Q: How can a small protein grip a site that combines a strand's backbone hydrogen-bonding groups, greasy patches, tryptophans and scattered charges? The target is the putative F-box protein PP2-B12 from rosids, possibly just one domain.

Target: MGNENVFVGLPDECVAHVISFTTPADACRLTAVCKTLNSIADSDAVWDRFLPSDHLSILSTSPTSIPSSPSKKALYMALSHRPIIIDHGRKSFQLERMSGKKCYMLSARDLTIIWGPNPEYWEWKNLPDSRFEEVAELLAVCWLEIHGMIESHKLSSNTEYGAYLVFKMREGNQSGFSVRGLVVKNAEERRDGWLEIEMGRLFVSAHQLQQLHMTLKEVERLHWKRGLIVQGIELRPSNITI

Starting binder: MKKFGDGLEFQLESSEDLEKKKKLYEEYLKESNEFAEKNPPSKDEESVKKFAKKMKEFDKKWEKKLQ

Here is the predicted structure of the unmutated complex.
């Protein structure tokens, strides 16, 4: 690999600058194939640029501490490895490992669910395979309506985002057919065993403050719907799975 | 807006003029939830249809304000 170092003759800070304008995946590829660049590609000068500028602000809302990291690369890897709970338990946050783009999930408690507080219609329960303390189980409604909101400044700029309903269906007593049709026709299985379905896609621009609204409705057919279990709504760059 | 069979709909949209529209949307959701809580339909079809008509009228009034 030494004969393939295209940066021969450049000062280390220039090489770090060039690498910092690539991607986390590119920097990792350099360390894997070029030992002479390893220390530069792993440096804080490179990895500080890959971290979101607001990462400390995001982490400050976590109910659990993130242990201090020995390097910016180590911090990046920790933030990409698994989601962290933020916003007093209402959301989770994770970096997409290859690009450093921000991913969020709005928990069911962060959503507005019509009749959500009413135990005749919705049951709030703890499931061990959810990242959140509570998920919402639909007992019965004739008017199914759920809203989520997030501001675009929380997301990565110049990025197409997808919004995904993260759910499962209660075994056995599943009425409401359109919700069951959702499971059968369009849902994908996640690695944690939950299902997901794409609610829509939207481009987040660099210089506009936007409010994103995610809405799920079943209000045209007024039969009583049952069996939907909502973990939350995930926002992530299109065409990825985390 | 995505529609699946049997009337299920998903919507992802954005709005500019963030502070004003965020406040209006939060007010909309609060009032919508309060209306639903005060007017639960009984299980018969006529009660359900009457509720749905009122909710749709409520939503139409808000559509202009939210745009």
């Amino acid at each position: 690999m030494g004969n393939e170092n295209v940066f021969v003759g450049l000062p280390d800070e220039c090489v770090a600058h060039v690498i910092s304008f690539t991607t986390p995946a590119d920097a990792c590829r350099l360390t894997a194939v070029c030992k002479t660049l390893n220390s530069i590609a792993d440096s804080d000068a490179v990895w500080d640029r890959f971290l979101p500028s607001d990462h400390l602000s995001i982490l400050s809302t976590s109910p659990t501490s993130i242990p201090s990291s020995p390097s910016k690369k180590a911090l990046y890897m920790a933030l990409s490895h698994r989601p962290i709970i933020i916003d007093h338990g209402r959301k989770s946050f994770q970096l997409e490992r290859m690009s450093g783009k921000k991913c969020y999930m709005l928990s069911a408690r962060d959503l507005t669910i019509i009749w959500g507080p009413n135990p005749e219609y919705w049951e709030w329960k703890n499931l061990p395979d959810s990242r959140f303390e509570e998920v919402a189980e639909l007992l019965a409604v004739c008017w199914l309506e759920i809203h989520g909101m997030i501001e675009s400044h929380k997301l990565s700029s110049n990025t197409e985002y997808g919004a995904y309903l993260v759910f499962k269906m209660r075994e056995g007593n599943q009425s409401g057919f359109s919700v069951r049709g959702l499971v059968v026709k369009n849902a994908e299985e996640r690695r944690d065993g939950w299902l997901e379905i794409e609610m829509g896609r939207l481009f987040v621009s660099a210089h506009q403050l936007q409010q994103l609204h995610m809405t799920l409705k079943e209000v045209e057919r007024l039969h009583w719907k049952r069996g939907l279990i909502v973990q939350g709504i995930e926002l992530r760059p299109s065409n990825i799975t985390i | 807006m995505k529609k699946f069979g049997d009337g299920l709909e998903f919507q992802l949209e954005s709005s500019e003029d963030l502070e004003k529209k965020k406040k209006l949307y939060e007010e909309y959701l609060k009032e919508s939830n309060e209306f639903a809580e005060k007017n639960p339909p009984s299980k018969d079809e006529e009660s359900v249809k009457k509720f749905a008509k009122k909710m749709k009228e409520f939503d139409k009034k808000w559509e202009k304000k939210l745009q």

A: The starting design lays a strand and two helices against it. The binder has 67 residues, so every residue numbered above 100 is the target's. Structures and outcomes alike are computed by a model, not measured in an assay.

Q: Asn33, in the first helix, touches Ile114 and hydrogen-bonds to the Trp115 backbone. What does Asn33 to Gln do?

A: It is predicted to be beneficial and gives the running best. The longer amide bonds to the Ile113 backbone and meets Pro117, so its reach may suit this loop.

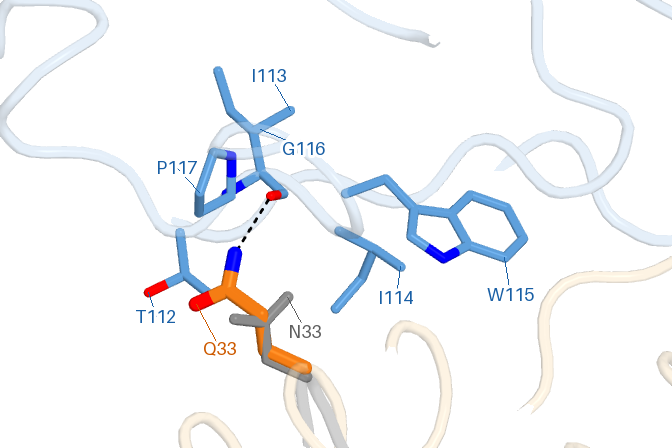
Asn33 to Gln beside Ile113 and Pro117, with the old side chain gray, the new orange and target residues blue. Dashes in these pictures mark polar contacts in a single prediction; the text follows the consensus of the predictions, so the two can differ.

Q: Loop residue Phe4 rests on Asn186 and Ile197. What about Phe4 to Tyr?

A: The replacement is predicted to be neutral and is dropped. Both contacts persist, and an added hydrogen bond to the Glu198 backbone brings no evident gain.

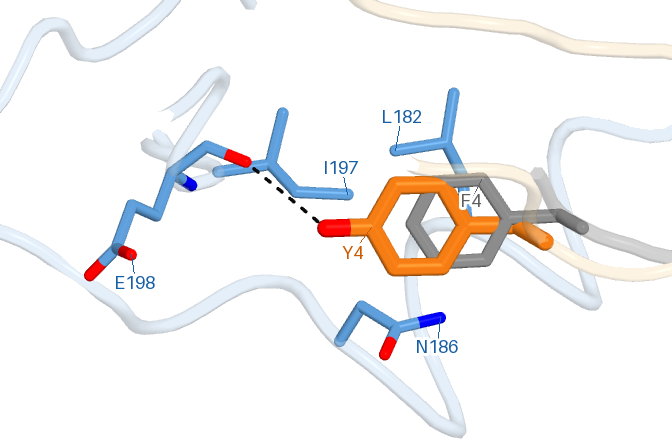
Phe4 to Tyr, with Asn186, Ile197 and Glu198.

Q: Loop residue Asp6 pairs with Arg221, strand residue Glu9 bonds to the Lys217 backbone, and Lys56 in the second helix meets Trp143 and Glu220. What about Asp6 to Asn, Glu9 to His and Lys56 to Arg?

A: Together they are predicted to boost binding, and all carry forward. Two salt bridges go, but His9 leans on Lys217 and Arg56 bonds to the Val219 backbone. Removing Glu9's charge near Glu220 may contribute, though no replacement is isolated.

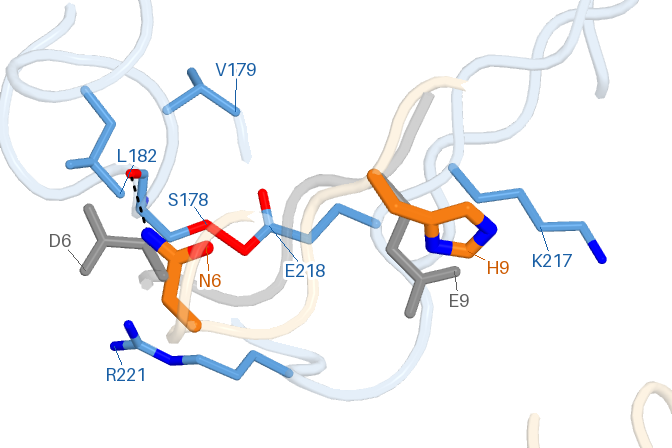
Asp6 to Asn and Glu9 to His, with Lys217, Glu218 and Arg221.

Q: Strand residue Leu12 fills a pocket including Ala163, Leu202 and Leu212, while loop residue Pro40 grazes Trp115 and Tyr121. And Leu12 to Glu with Pro40 to Lys?

A: This variant is computed to be favorable and becomes the running best. Lys40 lies against both rings and forms a salt bridge with Glu120. The strand slides two residues along: Glu12 sits by Gln210, Phe10 inherits the pocket, and Asn6 bonds to Glu218 and Val219. The slide plausibly avoids burying a charge, but neither replacement can take sole credit.

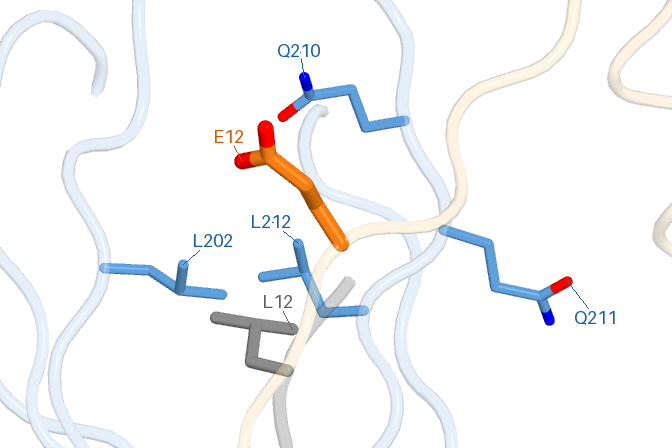
Leu12 to Glu near Leu202 and Gln210, with the old binder laid onto the new pose.

Q: Phe4 and His9 now make backbone bonds to Lys217 and Thr215, and helical Phe51 touches Trp115 and Trp143. What about Phe4 to Trp, His9 to Phe and Phe51 to Tyr?

A: They are expected to hurt greatly. Tyr51 keeps both tryptophans, but Trp4 finds no stable partner and Phe9 pairs with His213, suggesting a misaligned strand.

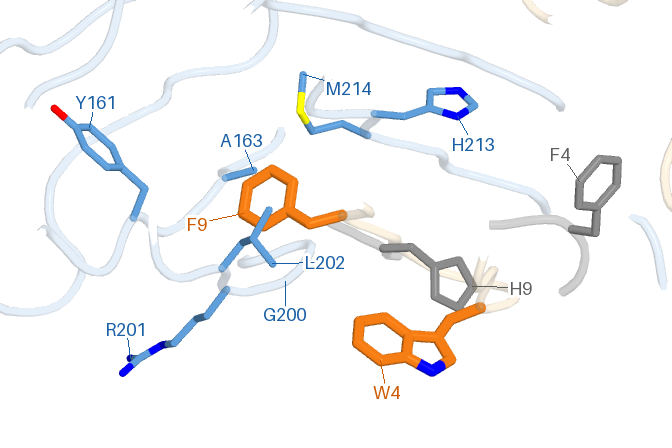
His9 to Phe and Phe4 to Trp, poses overlaid, with Leu202 and His213.

Q: Loop residue Lys3 only brushes Thr215 and Lys217. Does Lys3 to Thr matter?

A: It is predicted to weaken binding sharply. Thr3 pairs with the His213 backbone, the pose moves, and Asn6 loses its bonds. Threonine's preference for strands may encourage a competing alignment.

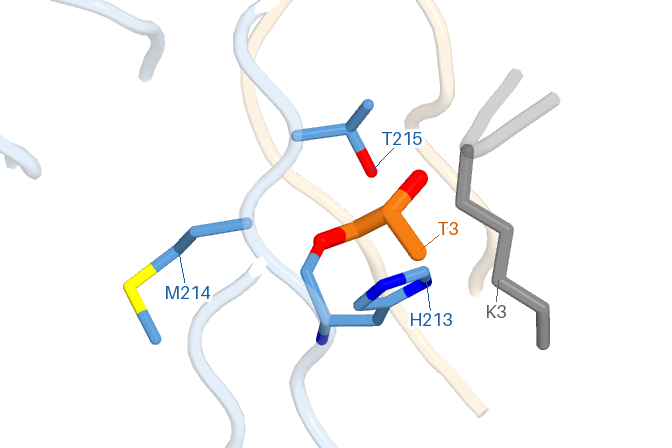
Lys3 to Thr, poses overlaid, with His213 and Thr215.

Q: Strand residue Leu8 contacts Ile197, Met199 and Leu216, Glu12 meets Gln210, and helical Glu26 skims Met149. What about Leu8 to Phe, Glu12 to Gln and Glu26 to Arg?

A: The set is predicted to be neutral, so the running best stands. Phe8 adds Leu165 and Leu182, and Gln12 hydrogen-bonds to Gln210. Leucine may already cover its patch adequately.

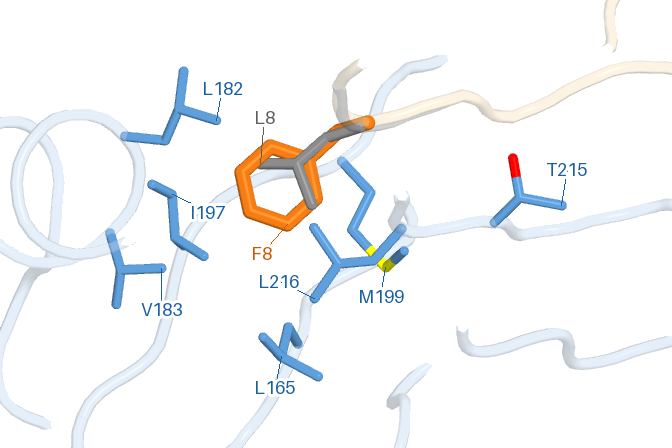
Leu8 to Phe among Leu165, Leu182, Met199 and Leu216.

Q: Val48, in the second helix, sits against Cys142, Leu222 and Trp224. And Val48 to Ser?

A: It is expected to make little difference and is not kept. A hydrogen bond to Trp224 may offset the lost Leu222 contact.

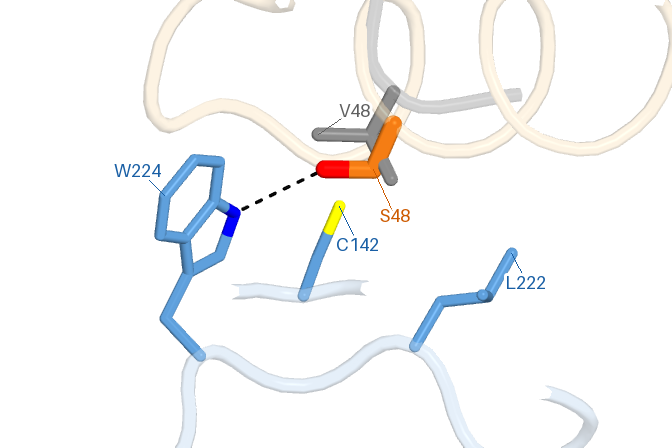
Val48 to Ser, with Cys142, Leu222 and Trp224.

Q: Gly7 pairs with the Lys217 backbone, and Phe10 occupies the pocket. What about Gly7 to His with Phe10 to Arg?

A: The pair is computed to be unfavorable. In a shifted pose, His7 pairs with Thr215 and Arg10 retains only Leu202. A nonpolar pocket probably accommodates charge poorly, though losing glycine could also matter.

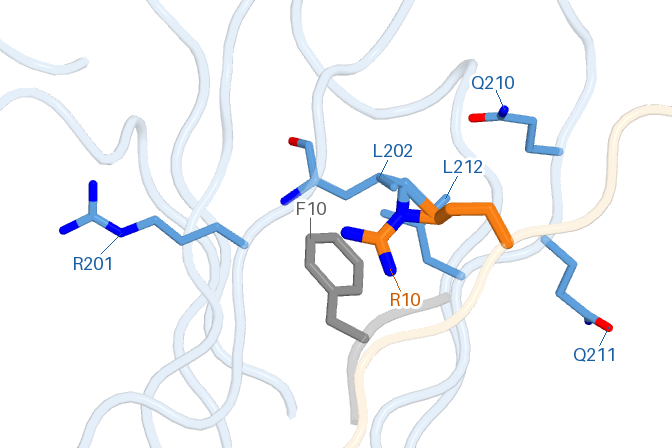
Phe10 to Arg, poses overlaid, with Leu202 and Leu212.

Q: Phe10's pocket also includes Tyr161, Met214 and Leu235. What does Phe10 to Tyr do alone?

A: It is predicted to diminish binding. The pose changes and Tyr10 has no lasting contact, suggesting that the pocket lacks room or a partner for the hydroxyl.

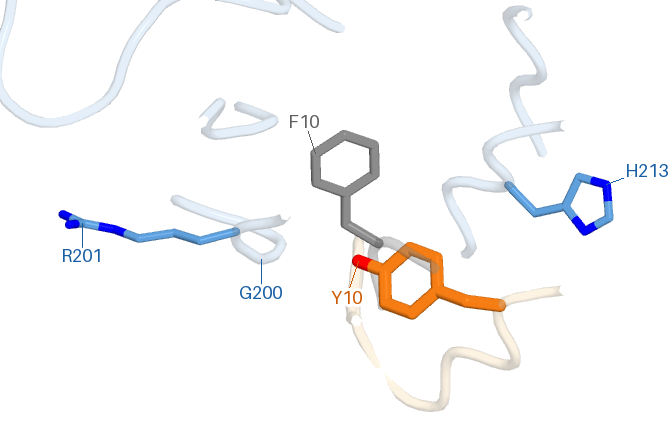
Phe10 to Tyr, poses overlaid, with Gly200, Arg201 and His213.

Q: Asn6 hydrogen-bonds to Glu218, Val219 and Glu220, and His9 to Thr215. What about Asn6 to Asp with His9 to Ser?

A: This is expected to hurt. Ser9 preserves the backbone pairing, but Asp6 merely grazes Lys217, perhaps repelled by the two glutamates.

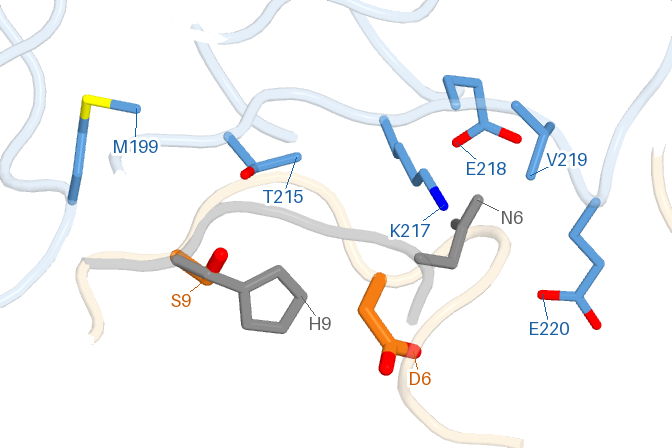
Asn6 to Asp and His9 to Ser, with Thr215, Glu218 and Glu220.

Q: With Phe10 in the pocket and Lys40 against Trp115, Glu120 and Tyr121, how do Phe10 to Gln and Lys40 to Gln fare?

A: They are predicted to be deleterious. The pose shifts, Gln10 leaves the pocket, and Gln40 holds only Tyr121. Lost burial and the lost salt bridge could both contribute.

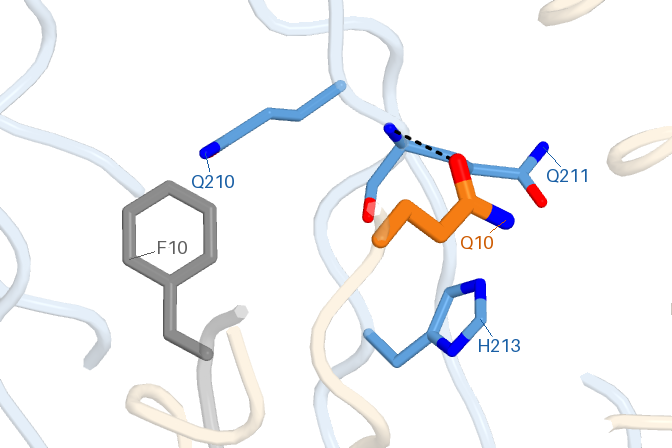
Phe10 to Gln, poses overlaid, with Gln210 and Gln211.

Q: Gln11 pairs with the His213 backbone, while helical Lys22 and Asp59 form salt bridges with Glu151 and Lys217. What about Gln11 to Asn, Lys22 to His and Asp59 to Thr?

A: The combination is computed to be unfavorable. That backbone pairing and both bridges disappear, and any of these losses might be responsible.

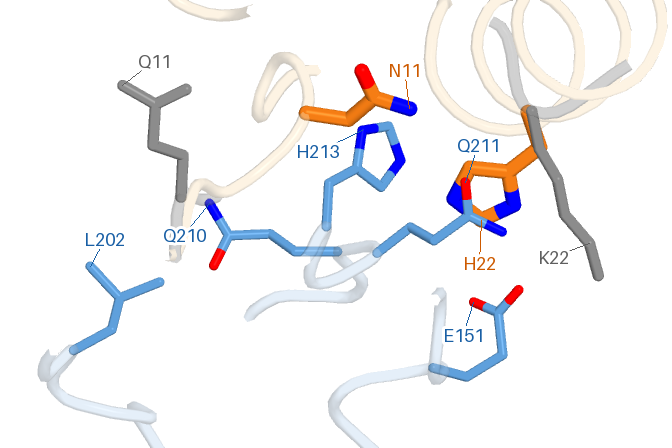
Lys22 to His and Gln11 to Asn, with Glu151, Gln211 and His213.

Q: In the second helix, Met55 touches Trp143, and Asp59 pairs with Lys217 near Glu145. And Met55 to Trp with Asp59 to Trp?

A: They are predicted to diminish binding greatly. Trp55 still meets Trp143, but the salt bridge goes, as does Gln33's bond to Ile113. The added bulk may unsettle the helices.

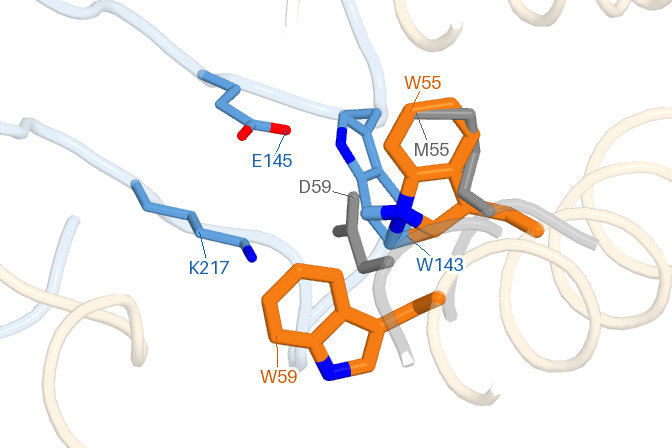
Met55 to Trp and Asp59 to Trp, with Trp143, Glu145 and Lys217.

Q: His9 pairs with Thr215, Phe10 fills the pocket, and Ala52 touches Trp143 and Leu222. What about His9 to Met, Phe10 to His and Ala52 to Pro?

A: This variant is predicted to be strongly deleterious. Met9 moves onto Leu202 and Leu212 and His10 onto His213, suggesting a displaced strand. Pro52 keeps its contacts but may strain the second helix.

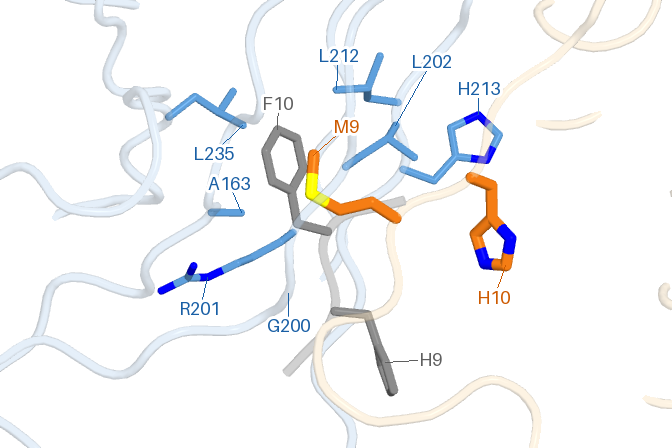
Phe10 to His and His9 to Met, poses overlaid, with Leu202, Leu212 and His213.

Q: Gln33 bonds to Ile113, and loop residue Pro41 touches Trp115 and Trp224. What if Gln33 to Lys and Pro41 to Phe accompany Phe10 to Tyr at the pocket?

A: They are computed to be highly unfavorable. Phe41 gains Tyr121 and Cys142, but Lys33 loses the hydrogen bond and Tyr10 largely leaves the pocket. The drop exceeds that for Tyr10 alone, so the other replacements probably add a cost.

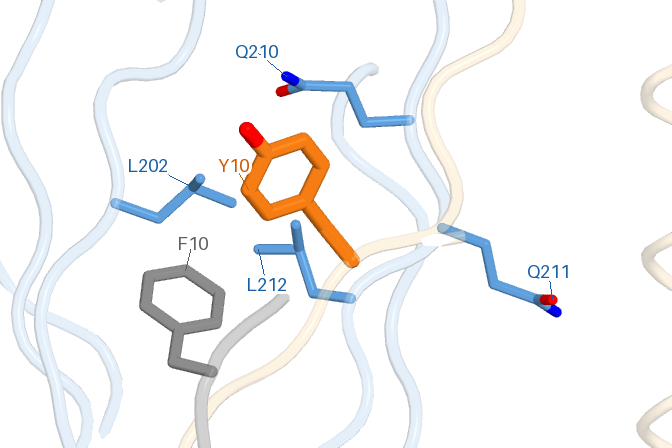
Phe10 to Tyr, poses overlaid, with Leu202 and Gln210.

Q: Loop residues Lys3 and Gly5 both lightly touch Lys217. What about Lys3 to Glu with Gly5 to Asp?

A: The pair is predicted to weaken binding. Glu3 gains a salt bridge with Arg221, but Asn6 loses Glu218 and Val219. The new acids may pull the loop out of place.

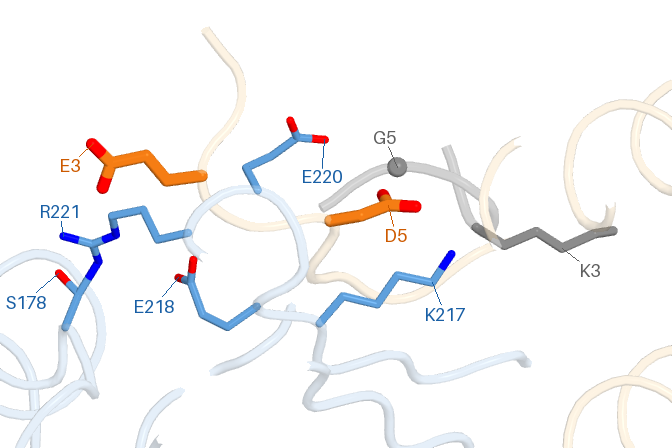
Lys3 to Glu and Gly5 to Asp, poses overlaid, with Lys217, Glu218 and Arg221.

Q: In the first helix, Leu18 meets Leu209 and Gln210, and Ala36 meets Trp115; nearby, Lys40 pairs with Glu120. What about Leu18 to Val, Ala36 to Met and Lys40 to Ser?

A: They are expected to hurt badly. Met36 adds Ile114 and Trp143, and Ser40 bonds to Trp115, but those gains apparently cannot repay the lost contacts with Leu209, Glu120 and Tyr121.

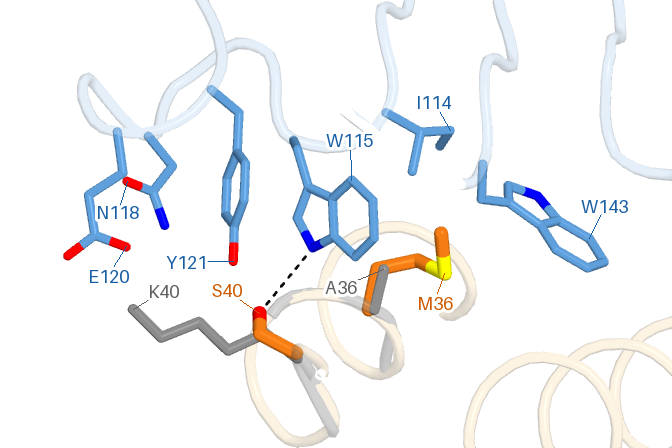
Ala36 to Met and Lys40 to Ser, with Trp115, Glu120 and Trp143.

Q: Which design is best overall?

A: It carries Asn33 to Gln, Asp6 to Asn, Glu9 to His, Lys56 to Arg, Leu12 to Glu and Pro40 to Lys. Together these are predicted to strengthen binding greatly over the start, with a confidently modelled interface.

Final binder: MKKFGNGLHFQEESSEDLEKKKKLYEEYLKESQEFAEKNKPSKDEESVKKFAKKMREFDKKWEKKLQ

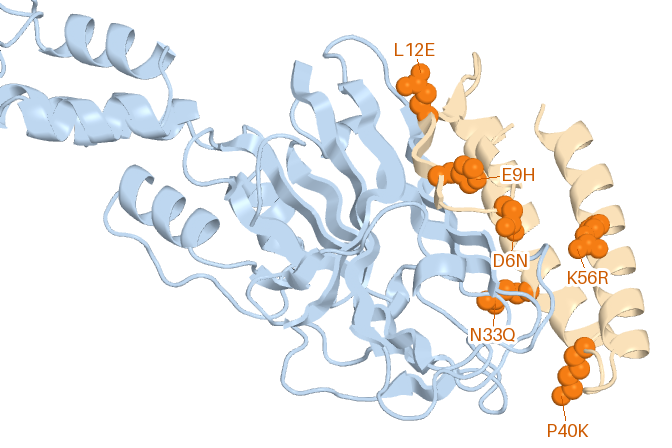
The final complex, with the target pale blue, the binder pale orange and changed side chains as orange spheres.

Q: What does this target want from a binder?

A: The predictions favor a strand paired along the target's Gln211 to Lys217, with phenylalanine at binder position 10 in the pocket, a hydrophobic residue at 8, and a neutral amide at 6 beside the acidic loop. Around Trp115 and Trp143, they favor glutamine at 33 and designs with lysine at 40, nonpolar packing from 41, 51, 52 and 55, and salt bridges from 22 and 59 further along the interface. Position 48 tolerates serine. They disfavor polar groups at 10, even tyrosine's hydroxyl, and threonine at 3. Combined replacements also argue against extra acids in the binder's first loop and paired tryptophans at 55 and 59.